Reshaping a minibinder for an Rrf2 family regulator

The target is an Rrf2 family transcriptional regulator from Chlorobiales.

Target sequence: MLKLTKKFEYGLLAIRHIASTRNGDVATAKEIAERLHISHELVSKTLQQMTKSGIISSVQGVKGGYRLNKPAADISFSEIAEALEEPIQLIECDANPSGCDAFSGCGIKQPLTKIQKRFREIFDEAKVAEIL

Starting minibinder sequence: GERKKKLRDIAEESLFLLPVKIAIYSKLGDIMMEEIRRLEREGSGDARRAIRVIRRLIRMEPSWLIEDYEAYRRVVAQ

The two are predicted to dock like this:
């Protein structure tokens, strides 16, 4: 089934908020949770995943928070999806390459794989700068 | 105002990505239609089965897109 997950959408909105913070300031998990109206726990986990992947950096101290690790124009939607473990997929077979019973018996695997590859390329080309 | 700014803020956050989602689904639709046209030229039984699956995917409605559009309508249209 094709859809963007809520976790991926919250990741995009969180990184947009961080990217909109300028002049050396950082964005805190509390600020983002309040803006997005979601739990601080969910936001903190999302930010930690993006920090681990290198998309954002945490800043320690009294005025700590998060900032981008590279320009918004250089951060793809694919990087965010990968960091959040939210695969960009049309069908579940592609997320589990060992095999998929949904399509194993129909001989249509090649057309759907071709479509899935081109779909992923859309996300590779889409950058955070485009949603600022 | 006494109107709940919270509902507007939630709708704005949910709908901020709506143009992005529409653009993505439009490109996906184009990709799928290109593949259907290629498969129609092939004309095999496998191609016909593949076309049916792809058309079903095109007709599958992303419920989250409709929900976002309805939320937008509630906020901006009175």
């Amino acid at each position: 089934m094709l859809k963007l997950t809520k976790k991926f959408e919250y990741g995009l909105l969180a990184i947009r908020h961080i990217a909109s913070t300028r002049n050396g300031d950082v964005a805190t998990a509390k600020e983002i949770a309040e803006r997005l109206h979601i739990s601080h726990e969910l936001v903190s986990k999302t930010l930690q995943q993006m920090t681990k992947s290198g998309i954002i950096s945490s800043v320690q101290g009294v005025k700590g928070g998060y900032r981008l690790n590279k320009p918004a124009a250089d951060i793809s939607f694919s990087e965010i999806a990968e960091a959040l473990e939210e695969p960009i997929q049309l069908i579940e077979c592609d997320a589990n390459p060992s095999g998929c019973d949904a399509f194993s018996g129909c001989g249509i695997k090649q057309p759907l794989t071709k479509i899935q590859k081109r779909f992923r390329e859309i996300f590779d080309e889409a950058k955070v700068a485009e949603i600022l | 105002g006494e109107r709940k700014k919270k509902l507007r803020d939630i709708a704005e956050e949910s709908l901020f990505l709506l143009p992005v989602k529409i653009a993505i689904y439009s490109k996906l639709g184009d990709i799928m239609m290109e593949e259907i046209r290629r498969l129609e030229r092939e004309g095999s039984g496998d191609a016909r089965r593949a076309i049916r699956v792809i058309r079903r995917l095109i007709r599958m409605e992303p419920s989250w897109l409709i929900e976002d559009y309805e939320a937008y309508r509630r906020v901006v249209a009175q």

Every structure and every change in binding described here comes from prediction, not from measurement.

Round 1 makes the substitutions E34W and A50V. Glu34, on the binder's first helix, forms a salt bridge with target Arg118, while Ala50, on its second helix, rests against target Ile108 and Pro111. Predicted binding is sharply reduced. Val50 keeps the same neighbours, but Trp34 only grazes Arg118, and binder Glu35 loses its salt bridge to target Lys114. The lost charge pairing is a likely cause, though the bulkier valine may contribute. The starting design remains the baseline.

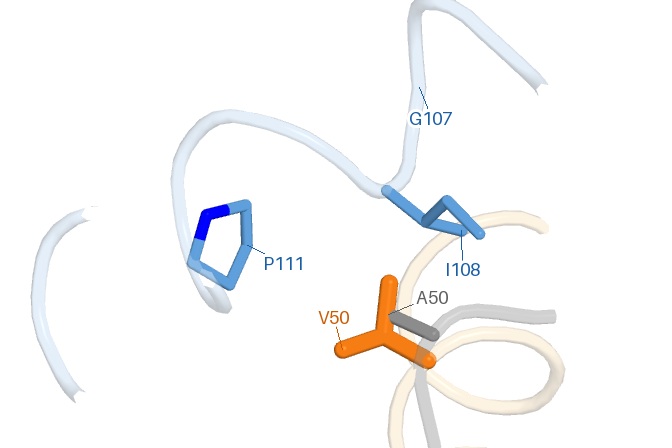
A50V beside target Gly107, Ile108 and Pro111, with the old side chain in gray, the new one in orange and target residues in blue. Dashes in these pictures mark polar contacts in a single prediction; the text follows the consensus of the predictions, so the two can differ.

Round 2 tries K27Y and W64I. Binder Lys27 lies against target Ile122, and binder Trp64 against target Lys3. This variant is expected to be a much weaker binder. Both new side chains keep those partners, so the contacts do not explain the drop.

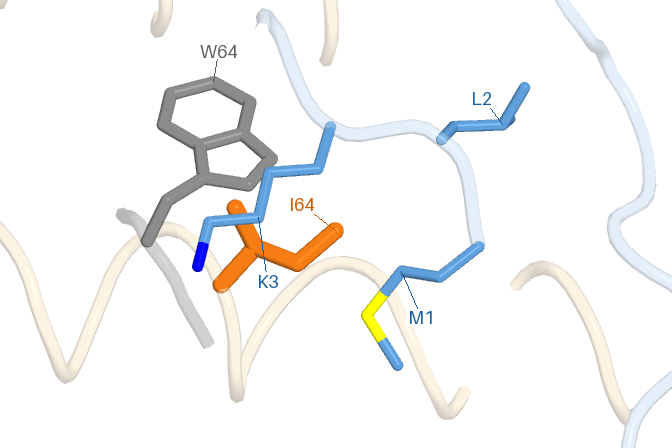
W64I near target Met1, Leu2 and Lys3, with the old binder laid onto the new pose.

Round 3 combines K21Y and E35D. Binder Lys21 touches target Leu4 and pairs with Glu9, while binder Glu35 lies along target Pro111 and Ile115 and pairs with Lys114. By the model, the variant is far less likely to bind. No reliable bound arrangement emerges. Tyrosine removes a positive charge and aspartate shortens the reach of a negative one, so both salt bridges may suffer.

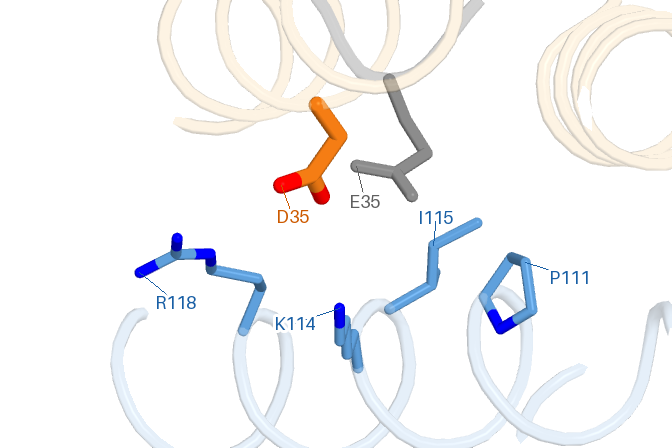
E35D with target Pro111, Lys114, Ile115 and Arg118.

Round 4 brings I24V and L28I to the middle of the first helix. Binder Ile24 sits against target Phe119 and Phe123, and binder Leu28 against target Leu2, Leu90 and Phe119. The predicted effect is strongly negative. Val24 retains only Phe123 and Ile28 only Phe119. Both remain hydrophobic, which suggests that side-chain length and shape also matter on this surface.

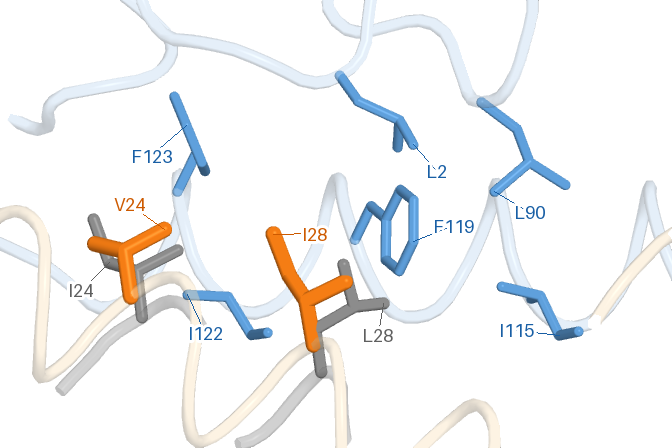
L28I and I24V among target Leu2, Leu90, Phe119 and Phe123.

Round 5 pairs I24V with L57A, shortening both the binder residue beside target Phe119 and Phe123 and a second-helix leucine that meets target Leu90. The pair is predicted to diminish binding greatly. Val24 keeps both phenylalanines this time, but Ala57 leaves Leu90 and only brushes target Leu2. Thinner hydrophobic packing is the probable cost, though its share at each position is unknown.

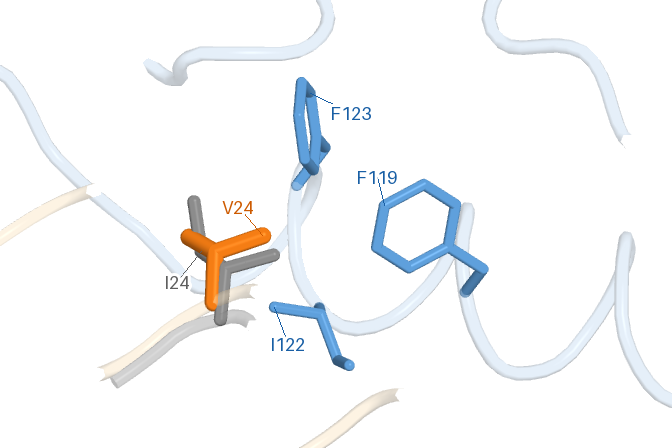
I24V beside target Phe119, Ile122 and Phe123.

Round 6 introduces E13N and W64F. Binder Glu13 forms a salt bridge with target Arg35 and touches Leu36, and binder Trp64 leans on target Lys3. Predicted binding is improved, and this design becomes the baseline. Asn13 meets target Leu13 and hydrogen bonds to Arg16 and Arg35, including the Arg35 backbone. Phe64 reaches target Leu2 as well as Lys3, and binder Asp9 now engages target Arg35 and His37. The rearranged polar network, a better-fitting ring or both could account for the gain.

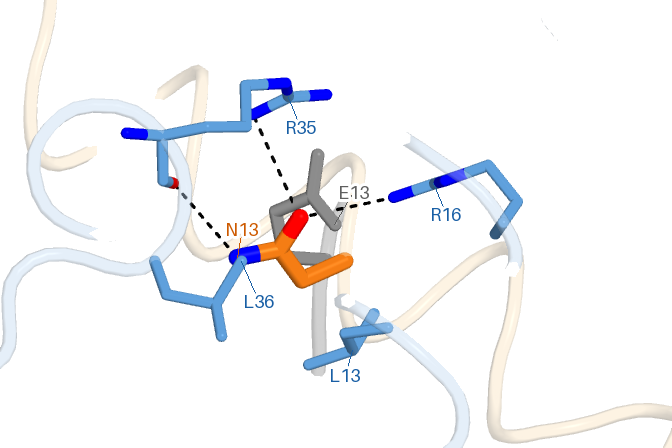
E13N with target Leu13, Arg16, Arg35 and Leu36.

Round 7 tests E12R and M32L. In the baseline, binder Glu12 pairs with target Arg35, and binder Met32 touches target Ile115. The result is expected to be a weaker binder. Leu32 still meets Ile115, but Arg12 finds no lasting partner. Putting a positive charge where an acid faced an arginine is a plausible cause, although the leucine is not tested alone.

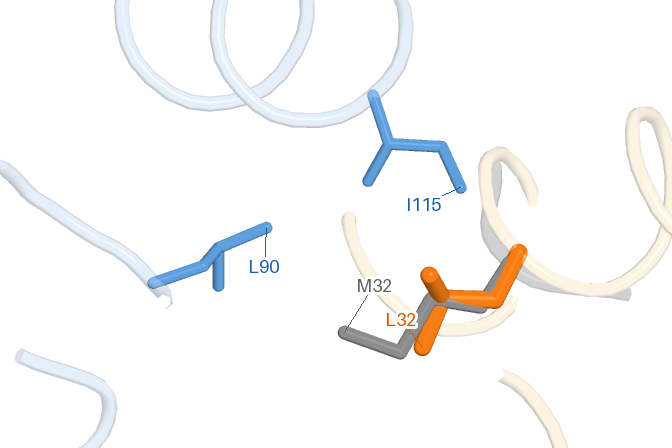
M32L near target Leu90 and Ile115.

Round 8 makes L17Q and E34N. Binder Leu17 nestles among target Glu9, Leu12 and Leu13, and binder Glu34 pairs with target Arg118. Predicted binding is greatly reduced, and the model cannot place the binder with confidence. Glutamine probably suits the leucine-lined patch poorly, and neutral asparagine cannot sustain a salt bridge.

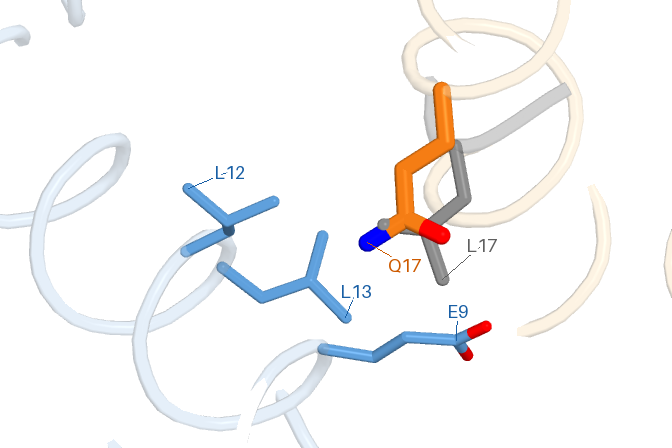
L17Q with target Glu9, Leu12 and Leu13.

Round 9 installs aromatic rings with I24F and L28Y. In the current baseline, binder Ile24 contacts target Phe77 and Phe123, and binder Leu28 contacts target Phe119. The model makes this variant much less likely to bind. Yet Phe24 adds target Ile122 and Ala126, and Tyr28 picks up target Leu2, which binder Phe64 loses. The rings may crowd a closely fitted surface, so touching more of the target need not help.

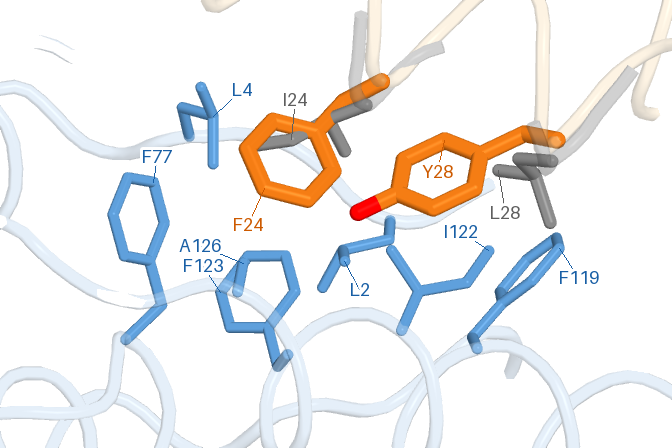
I24F and L28Y among target Leu2, Phe77, Phe119, Ile122, Phe123 and Ala126.

Round 10 tries L17H and L39Q. Binder Leu17 lies against target Glu9, Leu12 and Leu13, and binder Leu39 against target Pro111. The predicted effect on binding is large and negative, with no dependable pose to inspect. As in round 8, a more polar residue replaces Leu17, hinting that this site needs a hydrophobic side chain, though neither round changes it alone.

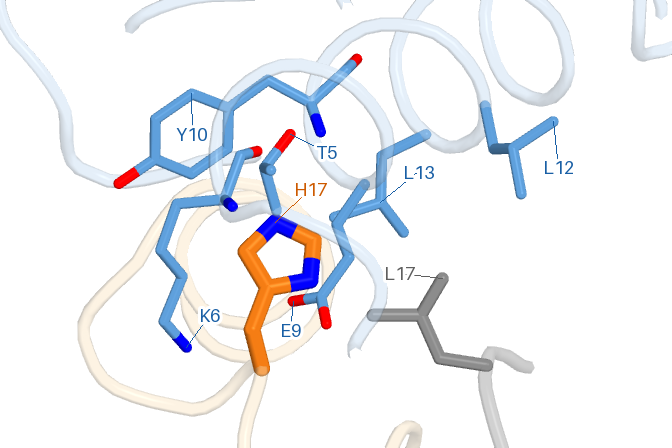
L17H near target Glu9, Leu12 and Leu13, with the variant laid onto the earlier design's pose.

Round 11 combines F16V and F64Y. Binder Phe16 spans target Leu12, Leu13, Arg16 and Ile131, while binder Phe64 covers target Leu2 and Lys3. Predicted binding is essentially unchanged, and the baseline stays. Tyr64 keeps the same partners. Val16 holds only Leu13 and Arg16, but binder Leu17 takes up Ile131 and binder Ile24 gains target Ile122, which may compensate for the missing ring.

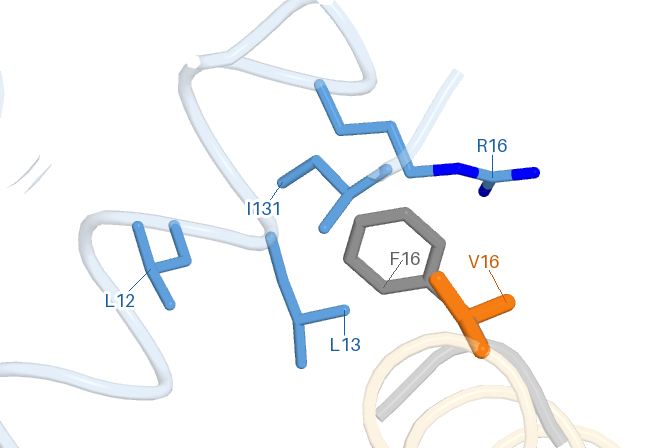
F16V with target Leu12, Leu13, Arg16 and Ile131.

Round 12 makes R49F and F64W on the second helix. Binder Arg49 only skims target Ile108, and binder Phe64 sits on target Leu2 and Lys3. These substitutions are predicted to diminish binding. Phe49 scarcely reaches target Cys106, and binder Val53 loses target Leu112. Trp64 keeps Lys3 but exchanges packing against Leu2 for a hydrogen bond to its backbone. Looser packing at either site could be responsible.

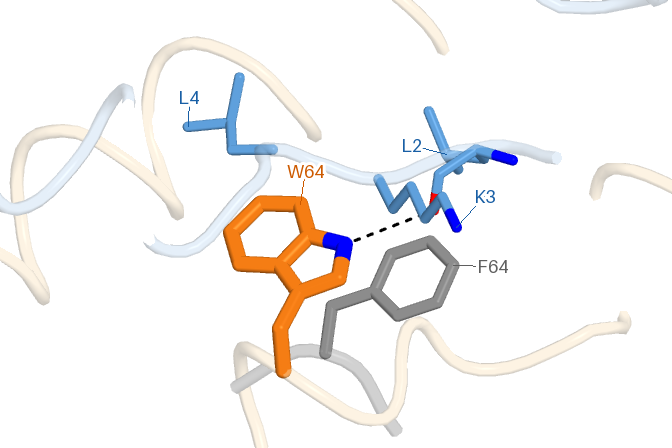
F64W beside target Leu2, Lys3 and Leu4.

Round 13 tests R38N and D46L. Binder Arg38 sits near another positive charge, target Lys114, and binder Asp46 touches target Gly107. By the model, binding is about as likely as before, so neither substitution is kept. Asn38 has no consistent target partner, and Leu46 just grazes target Ile108. These positions may matter little, or their effects may cancel.

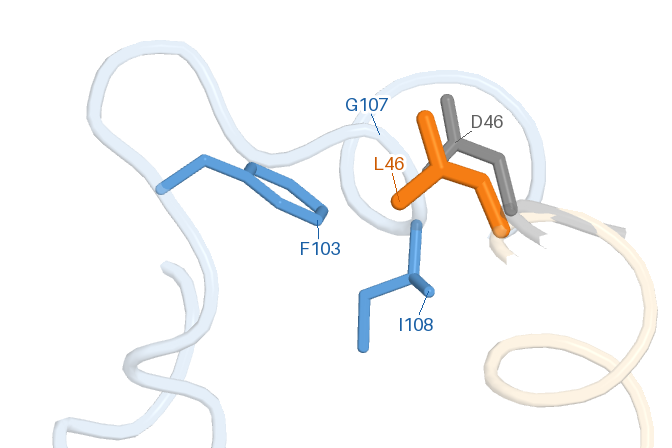
D46L near target Phe103, Gly107 and Ile108.

Round 14 introduces D9E and N13D. Binder Asp9 forms a salt bridge with target Arg35 and a hydrogen bond with His37, while binder Asn13 touches target Leu13 and hydrogen bonds to Arg16 and Arg35. The predicted effect is roughly neutral, leaving the baseline in place. Asp13 forms salt bridges with both arginines, while Glu9 keeps the His37 hydrogen bond but lacks the Arg35 salt bridge. This looks like an even exchange of polar interactions.

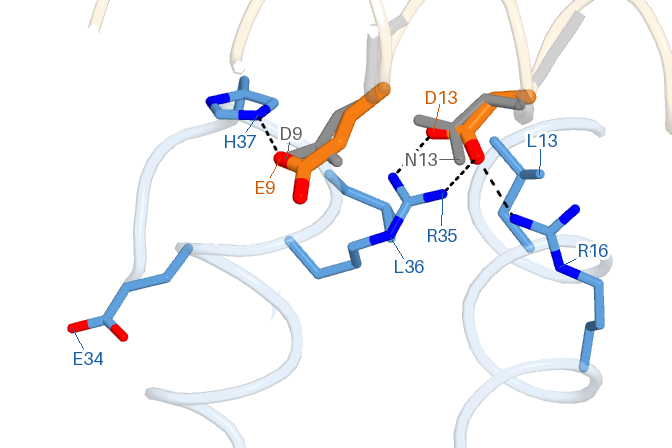
N13D and D9E with target Leu13, Arg16, Arg35 and His37.

Round 15 makes R56S and E61M on the binder's second helix, where neither Arg56 nor Glu61 holds a stable contact with the target. The pair is predicted to boost binding and joins the baseline. Ser56 and Met61 make no persistent target contact either, so the interface offers no direct explanation. An effect on the binder's own helix is possible.

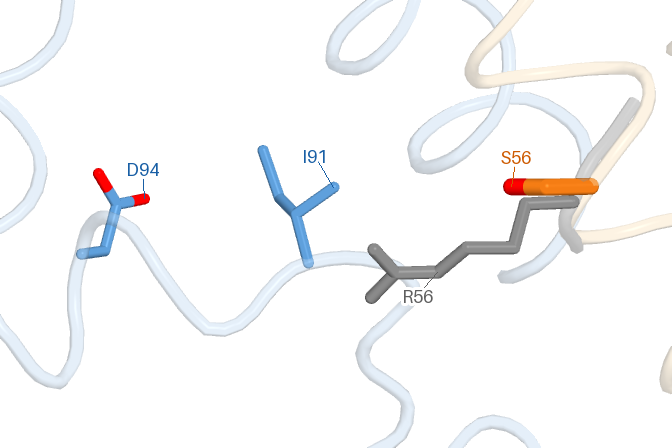
R56S with target Ile91 and Asp94.

Round 16 tries D9S and L39A. Binder Asp9 engages target Arg35 and His37, and binder Leu39 rests on target Pro111. Predicted binding is about the same, and the substitutions are not carried forward. Ser9 makes only glancing contact around target Arg35 and His37, and Ala39 lets go of Pro111. Both original side chains seem dispensable here, which points toward L17H as the larger problem in round 10.

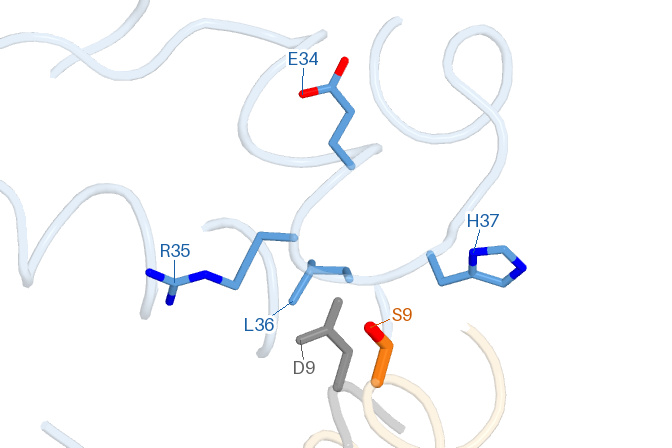
D9S beside target Glu34, Arg35, Leu36 and His37.

Round 17 pairs F16V with P62A. Binder Phe16 contacts target Leu12, Leu13, Arg16 and Ile131, while Pro62, in the binder's second helix, has no regular target partner. The variant is expected to be a stronger binder and becomes the baseline. Val16 keeps Leu13 and Arg16. Ala62 has no lasting target contact, but its neighbour Met61 now meets target Leu2, and binder Ile24 gains target Ile122. Since F16V appears in the neutral round 11, removing a helix-disrupting proline is a tempting explanation, but neither substitution is isolated.

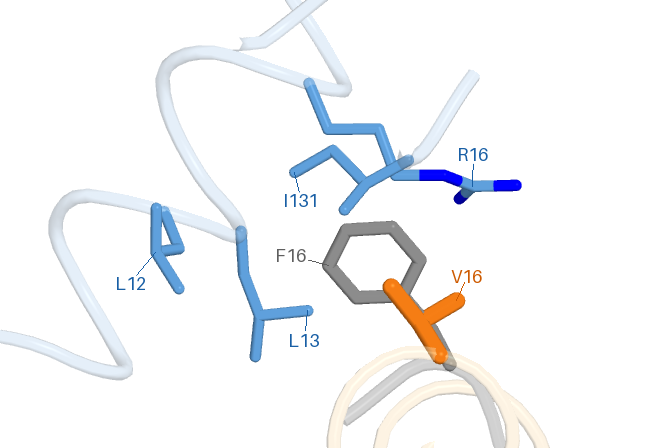
F16V beside target Leu12, Leu13, Arg16 and Ile131.

The round 17 design is the best overall. It carries E13N, F16V, R56S, E61M, P62A and W64F, its interface is modelled with confidence, and its predicted binding is greatly improved over the start.

Final sequence: GERKKKLRDIAENSLVLLPVKIAIYSKLGDIMMEEIRRLEREGSGDARRAIRVIRSLIRMMASFLIEDYEAYRRVVAQ

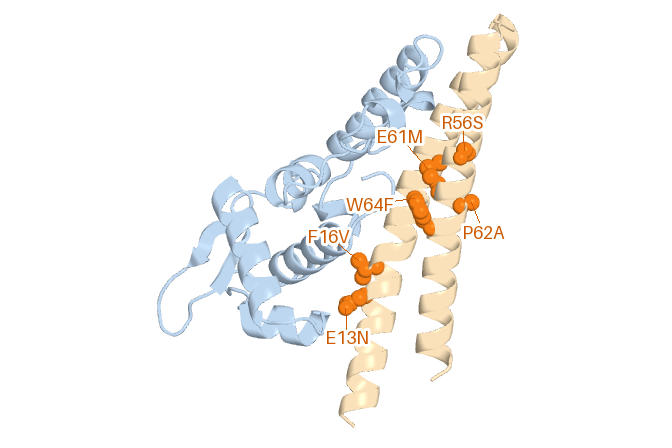
The whole final complex, with the target in pale blue, the binder in pale orange and side chains that differ from the start as orange spheres.

For this target, the predictions favor a first helix with a stripe of medium-sized hydrophobic side chains. Binder Leu17 sits on target Leu12 and Leu13, binder Ile24 on target Phe77, Ile122 and Phe123, and binder Leu28 on target Phe119, with binder Val20, Ile31 and Met32 extending the stripe. Complementary charges flank it: binder Lys21, Glu34 and Glu35 pair with target Glu9, Arg118 and Lys114, respectively. Near target Arg35, the favored designs have an acid at binder position 12 and asparagine or aspartate at 13.

On the second helix, the predictions favor keeping Leu57 against target Leu90, and phenylalanine or tyrosine at position 64 against target Leu2 and Lys3. Binder Ser56, Met61 and Ala62 accompany predicted gains, while positions 9, 16, 38, 39 and 46 appear tolerant of change. Because substitutions come in pairs, these preferences are inferences. They argue against polar residues at binder position 17, shrinking or enlarging the packing at 24 and 28, and removing the charges that pair with target Glu9, Lys114 and Arg118.